Target, the energy transducer TonB from Pedobacter (possibly a single domain of the protein): MKKIALILLVSILGYHLGQAQTTTKGDELYSFVALKNPPQFPGGLPKFYKFLSDNLKYPAAARAKNIKGNVFASFVIEKDGSLGDIKILRGLGSGTEEEAERVLKSSPKWKPGSLNGKPVRTQYNIPIKFFPN

Starting design, an 80-residue minibinder: DEEEVFLKAIETADKRTLKRIAKALIDIMKKNGITSEALHFYLMMIIEMLQDADDEDEKKFLREQLQKVAQEIFKRLAEQ

In silico complex, binder last:
Amino acid sequence: MKKIALILLVSILGYHLGQAQTTTKGDELYSFVALKNPPQFPGGLPKFYKFLSDNLKYPAAARAKNIKGNVFASFVIEKDGSLGDIKILRGLGSGTEEEAERVLKSSPKWKPGSLNGKPVRTQYNIPIKFFPN
Amino acid sequence: DEEEVFLKAIETADKRTLKRIAKALIDIMKKNGITSEALHFYLMMIIEMLQDADDEDEKKFLREQLQKVAQEIFKRLAEQ
Repeated sequence: MKKIALILLVSILGYHLGQAQTTTKGDELYSFVALKNPPQFPGGLPKFYKFLSDNLKYPAAARAKNIKGNVFASFVIEKDGSLGDIKILRGLGSGTEEEAERVLKSSPKWKPGSLNGKPVRTQYNIPIKFFPN
Repeated sequence: DEEEVFLKAIETADKRTLKRIAKALIDIMKKNGITSEALHFYLMMIIEMLQDADDEDEKKFLREQLQKVAQEIFKRLAEQ
């Protein structure tokens, strides 16, 4: 085969064999939708959304401006079930970011996600709905 | 590739089409015996959020989430 064809073939193999990693060995981070054994909040996802609803405090500044919508949050369920790496991907301002973070920090431990019987770190992306009550 | 076409359709779909896709994925799961409370709940949450989604960042977020769920469902279908 010509040198050019060999270069293309090696590039294709490189694409399949190695690429930029979003995680490092031992720190691999999985999306919860990709796991057959995803992390579980005590009592399941309906109980998680009840936990958010029961503990979320609509900020006075947000009420004054009639702020409505979803704050998008990302967090990691660690191998021990604790929540870490809380990031607000999109906020609404007026204290909604801080409130979303506060509530997530108060979460009880989850059952961690697993892969091949071993706990793994799992990224969870959720909307947190803010509306006047 | 049917998966790639499906995922690309999600990328540009409007709210009504995204809701139809999410409902279709729930039906695909039922018909093919894919039982996952997490996937089902997340699809229902996406459907509910699409009812009131009117900003582009929210729609982009929902498209990305729906693509991830669809990819997982297609992966599980291929494993059967």

The site combines helical and strand surfaces of the target. On the helical side lie Phe32, Val33 and Ala34, followed by loop residues Leu35 and Lys36, and a second patch formed by Leu45, Pro46 and Tyr49. The strands present Asn70, Phe72 and the stretch from Tyr124 to Pro127, with the basic residues Arg90 and Lys129 nearby. The starting binder engages this surface mainly through helices 3 and 4, using nonpolar side chains for packing and acidic ones for salt bridges. All structures and binding outcomes described here come from computational prediction, and none has been measured.

## Round 1: F41T

Phe41, in binder helix 3, rests against target Leu45, Pro46 and Tyr49. On this prediction, F41T would leave binding about the same, and the starting sequence remains the working design. The binder repositions, and the threonine reaches only Leu45. The large ring therefore seems dispensable, although a small polar replacement brings no advantage.

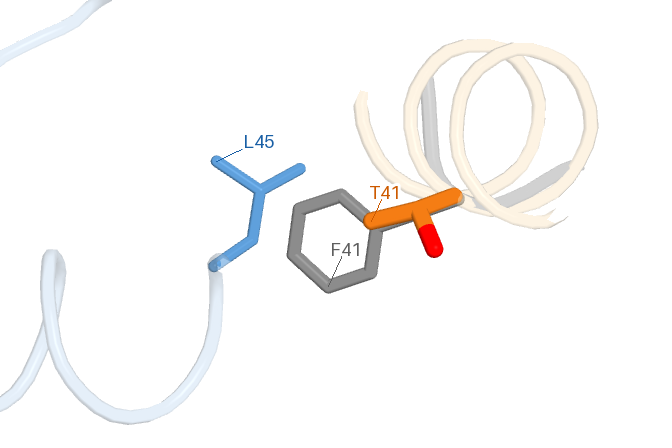
F41T beside target Leu45, with the old binder overlaid on the new pose; close-ups show the old side chain in gray, the new in orange and target residues in blue. Only one of the repeated predictions is pictured each time, with dashes for its possible hydrogen bonds; the text counts only contacts that most of the models share.

## Round 2: E58Q

Glu58, in binder helix 4, hydrogen-bonds to target Asn70 and lies against Phe72. Judged against the working design, E58Q confers diminished predicted binding and is dropped. The variant cannot be placed reliably on the target, so there are no new contacts to interpret. Loss of charge near target Arg90 is one possible cause.

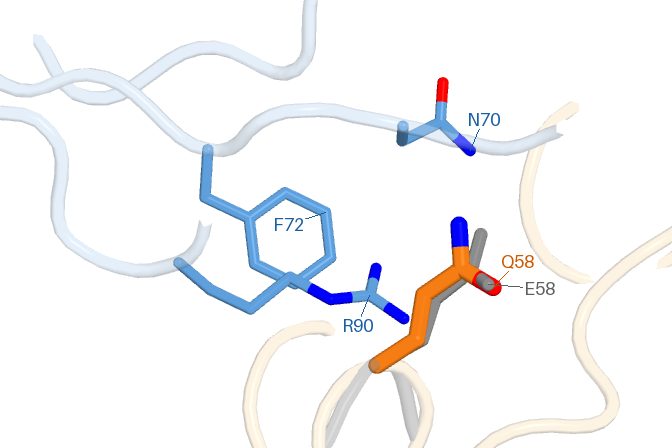
E58Q, overlaid on the earlier pose, with target Asn70, Phe72 and Arg90.

## Round 3: R76Y

Arg76, in binder helix 4, hydrogen-bonds to the backbone of target Leu35 and runs alongside Lys36. The predicted binding of the R76Y variant is weaker than that of the working design, so arginine stays. Again, no dependable binding pose emerges. A rigid phenol ring may be unable to reach the loop backbone as the long, flexible arginine does.

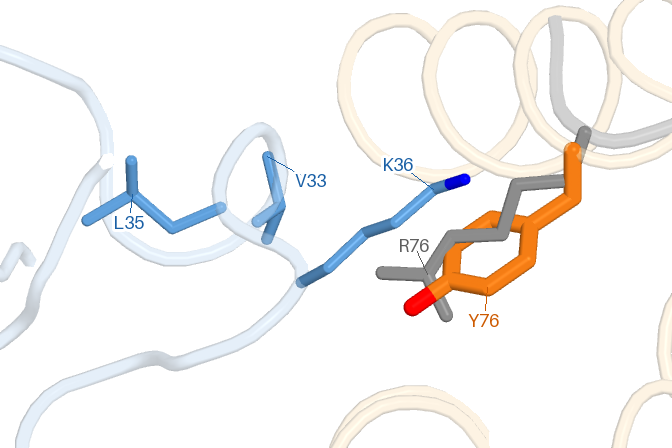
R76Y, overlaid on the earlier pose, with target Val33, Leu35 and Lys36.

## Round 4: E58F

This edit places an aromatic ring at binder Glu58, the partner of target Asn70 and Phe72. On this prediction, E58F would make little difference to binding, and it is not adopted. In an altered pose, the ring touches both residues without a hydrogen bond. Charge is thus not strictly required here, perhaps because added packing can compensate in a way unavailable to glutamine.

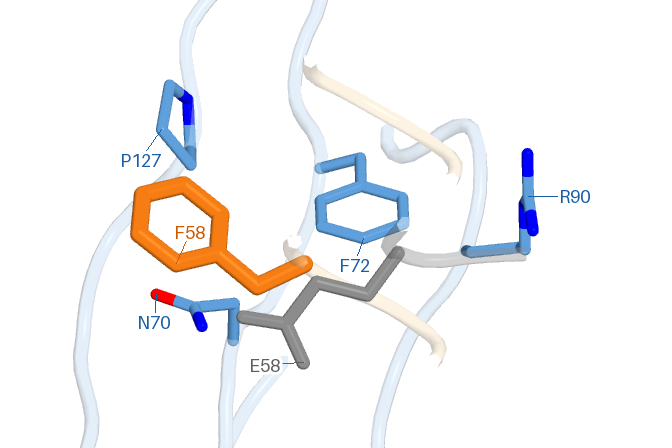
E58F with target Asn70, Phe72, Arg90 and Pro127.

## Round 5: M49F

Met49, in binder helix 3, contacts target Pro127. Relative to the working design, M49F confers improved predicted binding and is carried forward. The phenylalanine keeps Pro127 and extends to target Asn70 and Lys129, while binder Glu48 gains a salt bridge to Lys129. Aromatic faces pair well with proline rings and lysine side chains, so broader coverage of the strand surface probably explains the gain.

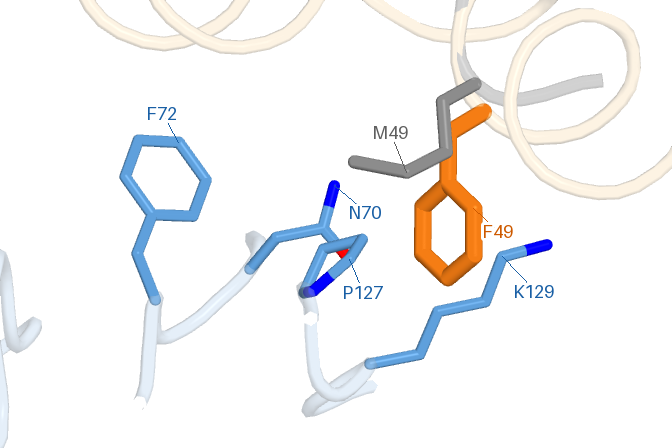
M49F with target Asn70, Phe72, Pro127 and Lys129.

## Round 6: D52N

Binder Asp52, in helix 3, initially formed a salt bridge with target Lys129 but now only grazes it. The D52N variant is predicted to bind on par with the working design, which is unchanged. The asparagine has no persistent target partner. Removing the charge probably costs little because the interaction was already marginal.

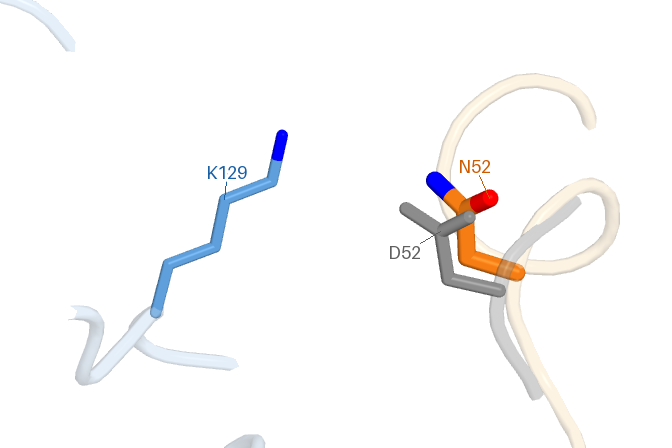
D52N with target Lys129.

## Round 7: Q71R

Gln71, in binder helix 4, makes no sustained contact with the target in the working design. On this prediction, Q71R would leave binding essentially as it is, so glutamine is retained. The arginine also fails to engage the target, suggesting that its extra length and charge find no useful partner.

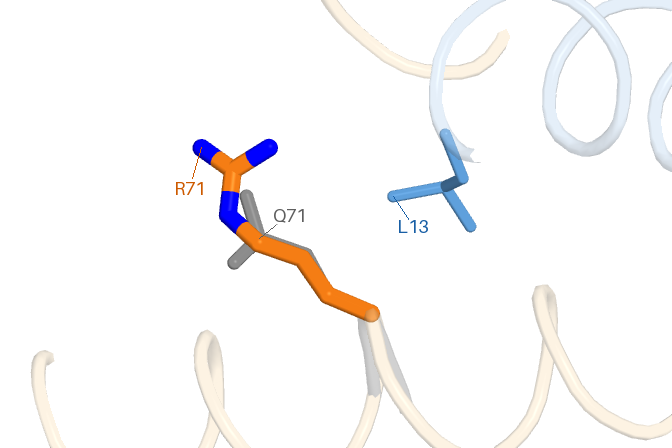
Q71R near target Leu13, with the old binder overlaid on the new pose.

## Round 8: F41H

Binder Phe41, still set against target Leu45, Pro46 and Tyr49, is now replaced by a smaller, more polar ring. Compared with the working design, F41H confers greatly improved predicted binding and joins M49F.

The histidine keeps Leu45 and Pro46 but releases Tyr49. In binder helix 4, Gln65 gains a hydrogen bond to target Asn125, and Glu72 gains contact with target Val33. A compact ring may let the binder seat better while still covering Pro46, which threonine did not reach, though threonine was tried before M49F was present.

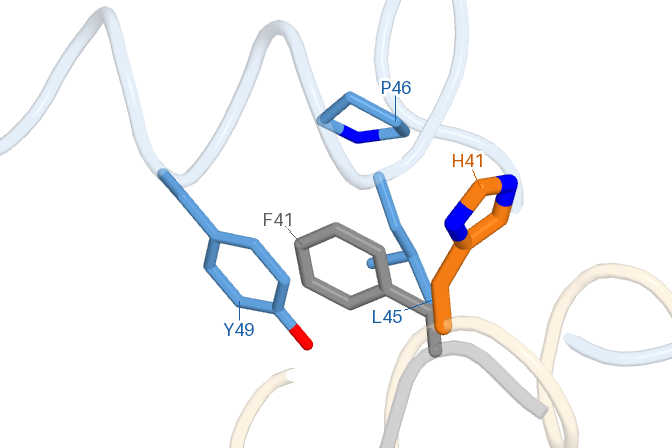
F41H with target Leu45, Pro46 and Tyr49.

## Round 9: F61Y

Phe61, in binder helix 4, lies across target Phe72, Asn125, Ile126 and Pro127. The predicted binding of the F61Y variant is much weaker than that of the working design, and the edit is discarded. Tyrosine forms a hydrogen bond to the Ile126 backbone, but the binder moves, separating its Gln65 from target Asn125 and its Glu72 from target Val33. Accommodating the hydroxyl appears to cost more than the new bond returns.

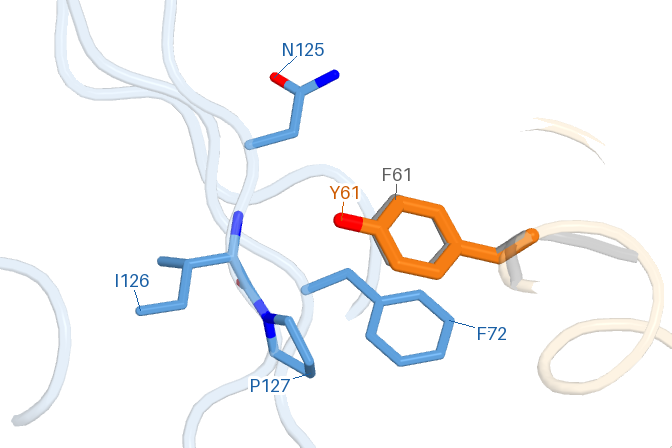
F61Y with target Phe72, Asn125, Ile126 and Pro127, the old binder overlaid on the new pose.

## Round 10: K68Q

Lys68, in binder helix 4, only brushes target Val33 and Asn125. On this prediction, K68Q would make binding weaker, so lysine stays. The glutamine skims target Ser31 and Val33. With the binder displaced, its Phe6 meets target Leu9, but its Asp57 loses a salt bridge to target Arg90. That loss may matter more than the faint contacts at the edited position.

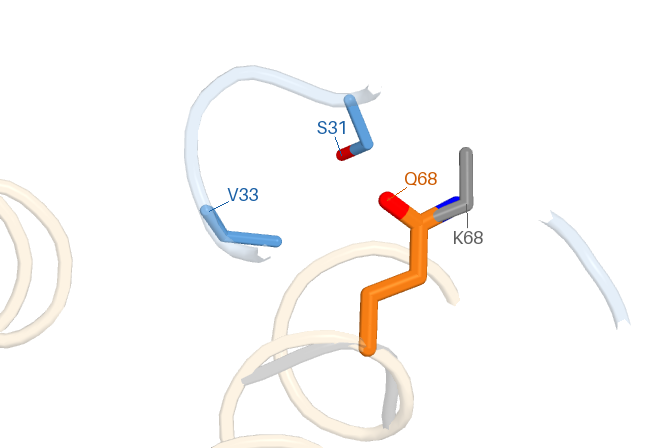
K68Q with target Ser31 and Val33, the old binder overlaid on the new pose.

## Round 11: A53V

Ala53, in the loop between binder helices 3 and 4, has no regular contact with the target. Judged against the working design, A53V confers diminished predicted binding and is set aside. Valine does not reach the target either, yet the pose changes: binder Tyr42, Asp57 and Gln65 lose their links to target Val33, Arg90 and Asn125, respectively. The branched side chain may distort the turn that positions the helices.

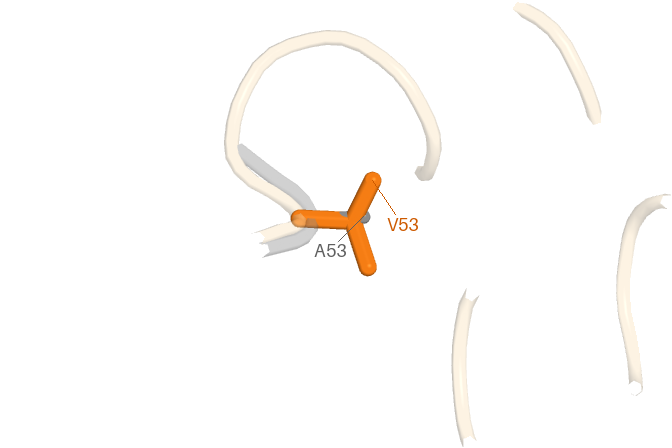
A53V, with the old binder overlaid on the new pose and no target residue close enough to draw.

## Round 12: M45F

Met45, in binder helix 3, spans target Tyr49 and Pro127. The M45F variant is predicted to bind far more weakly than the working design, and methionine is kept. The ring contacts target Leu45 and Tyr49 but leaves Pro127. As the binder reorients, its Tyr42, Asp57 and Gln65 part from target Tyr124, Arg90 and Asn125, respectively. Flexible methionine probably fits between the target helix and strand where a rigid ring cannot.

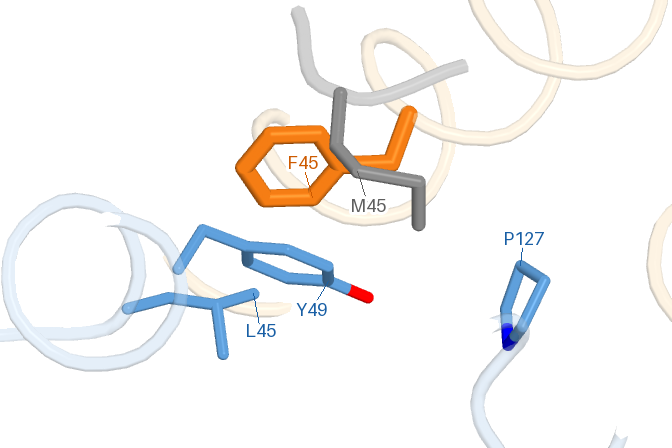
M45F with target Leu45, Tyr49 and Pro127.

## Round 13: E58Q

E58Q is now tested alongside M49F+F41H, where binder Glu58 still touches target Asn70 and Phe72 and hydrogen-bonds to the former. On this prediction, the edit would again make binding weaker, and it is not kept. Glutamine preserves these interactions, although binder Gln65 loses its bond to target Asn125. The local contacts do not explain the decline. Glutamine may simply surrender the attraction to nearby target Arg90 without supplying the packing of phenylalanine.

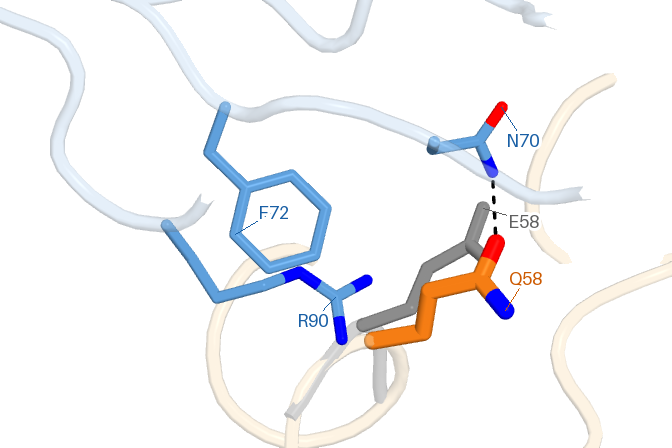
E58Q with target Asn70, Phe72 and Arg90, the old binder overlaid on the new pose.

## Round 14: F49E

Binder Phe49 covers target Asn70, Pro127 and Lys129. Relative to the working design, F49E confers sharply diminished predicted binding, so phenylalanine remains.

In a rearranged complex, the glutamate hydrogen-bonds to target Asn70, touches Phe72 and forms a salt bridge with Arg90. Binder His41 trades target Pro46 for Tyr49, and binder Phe61 reaches target Leu89. Binder Tyr42 still touches target Asn125 but loses the bond to its backbone and the contact with Tyr124. The new polar interactions apparently cannot replace the nonpolar cover over Pro127 that both methionine and phenylalanine provide.

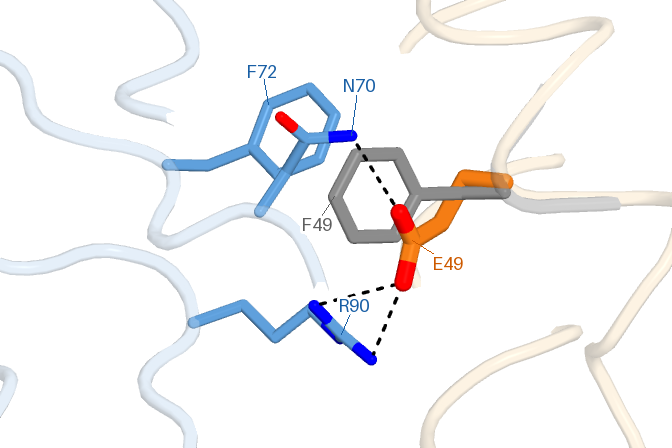
F49E with target Asn70, Phe72 and Arg90, the old binder overlaid on the new pose.

## Round 15: V69M

Val69, in binder helix 4, sits against target Val33. The predicted binding of the V69M variant is far below that of the working design, and the edit is rejected. Methionine still touches Val33, and binder Arg76 gains a bond to that residue's backbone. However, binder Tyr42, Asp57 and Gln65 disengage from target Val33, Arg90 and Asn125, respectively. The longer side chain may crowd the space around Val33.

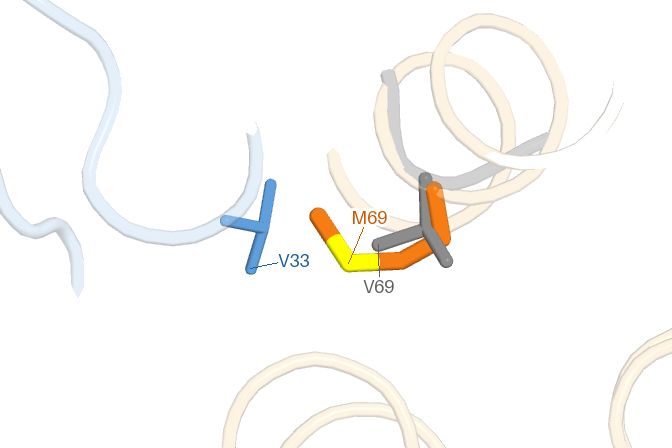
V69M with target Val33, the old binder overlaid on the new pose.

## Round 16: L39I

Leu39, in binder helix 3, also contacts target Val33. On this prediction, L39I would weaken binding, so leucine is retained. Isoleucine makes only glancing contact with Val33 and binder Val69 loses it, although binder Arg76 bonds to its backbone. Since the two isomers differ only in branching, the fit around Val33 appears sensitive to shape.

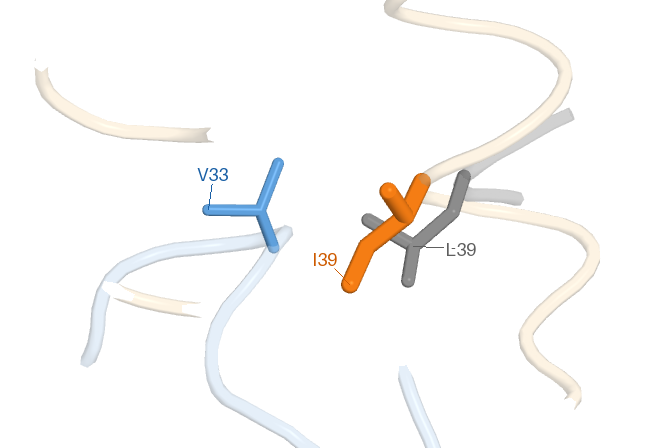
L39I with target Val33.

## Round 17: E72K

Glu72, in binder helix 4, lies along target Val33 and Ala34. Judged against the working design, E72K confers diminished predicted binding and is not carried forward. Lysine keeps both contacts, and binder Met45 and Phe49 gain target Leu45 and Tyr49, respectively. Meanwhile, binder His41, Tyr42 and Glu48 lose target Leu45, Val33 and Lys129, respectively. The cause is uncertain, but positive charge may be unfavorable near target Lys36 and binder Arg76.

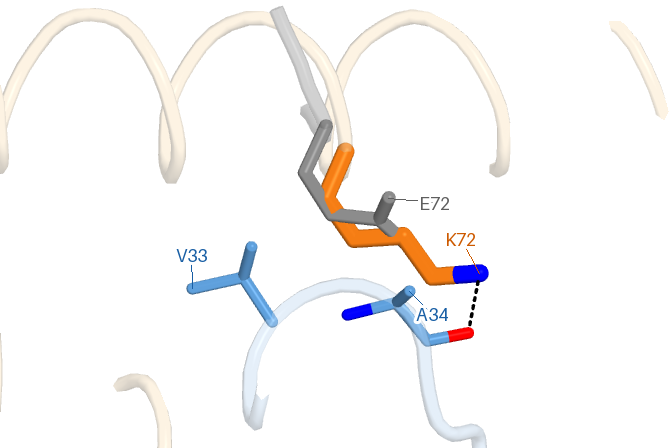
E72K with target Val33 and Ala34.

## Round 18: A38P

Ala38, near the start of binder helix 3, touches target Phe32 and Pro38. The A38P variant is predicted to bind more strongly than the working design and replaces it.

The new proline keeps target Pro38 and exchanges Phe32 for Gln40. The binder resettles, its Met45 and Phe49 gaining target Leu45 and Tyr49 while its His41 and Tyr42 release target Leu45 and Val33. Similar exchanges accompanied E72K, so they are unlikely to explain the gain alone. Proline is often tolerated in a helix's first turn, and here it may stiffen the backbone while fitting against the target loop.

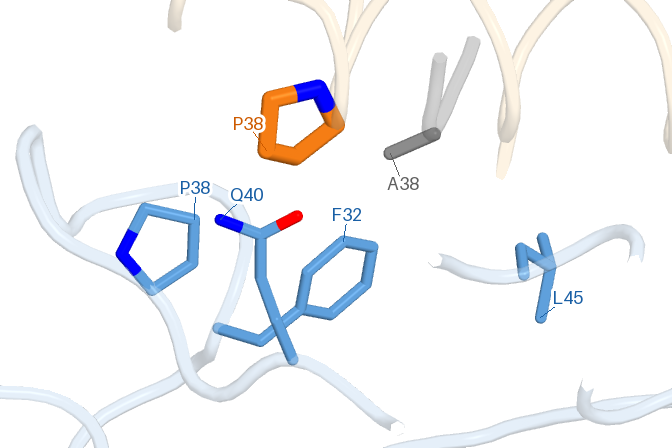
A38P with target Phe32, Pro38, Gln40 and Leu45.

## Final design and target preferences

The best design overall carries A38P+F41H+M49F. It has a confidently modelled interface and is predicted to bind far better than the starting design.

Final sequence: DEEEVFLKAIETADKRTLKRIAKALIDIMKKNGITSEPLHHYLMMIIEFLQDADDEDEKKFLREQLQKVAQEIFKRLAEQ

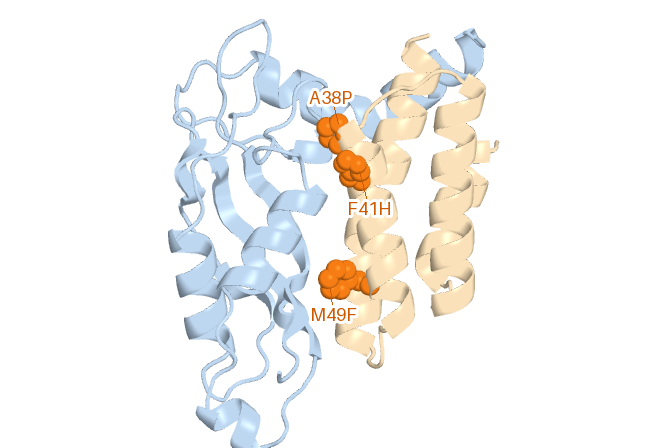
The final complex, with the target in pale blue, the binder in pale orange and side chains differing from the start as orange spheres.

The predictions favor a nonpolar center over target Pro127, built from flexible methionine at binder position 45 and phenylalanine at positions 49 and 61. Binder Tyr42, which was never varied, adjoins it, contacting target Phe32 and Tyr124 and bonding to the Asn125 backbone. Toward the start of helix 3, compact rings are preferred: binder Pro38 against target Pro38 and Gln40, and binder His41 against target Pro46. Target Val33 is best served by binder Leu39 and Val69, with Glu72 alongside.

Around this center, the favored design places binder Asp55 and Asp57 at target Arg90, and binder Glu79 at target Lys36. Hydrogen bonds link binder Glu58 to target Asn70, binder Gln65 to target Asn125, and binder Arg76 to the target Leu35 backbone. Binder positions 52 and 71 tolerate the substitutions tried, and position 58 accepts phenylalanine in the starting design but not glutamine.

The predictions argue against a rigid ring at binder position 45, an acid at 49, tyrosine at 61 or 76, longer or differently branched side chains around target Val33, and lysine at binder position 72. They also favor keeping binder Ala53 and Lys68, despite little or no direct contact. A new local interaction is not enough when it disrupts others, and several of the variants predicted to bind more weakly lose the links to target Arg90 or Asn125.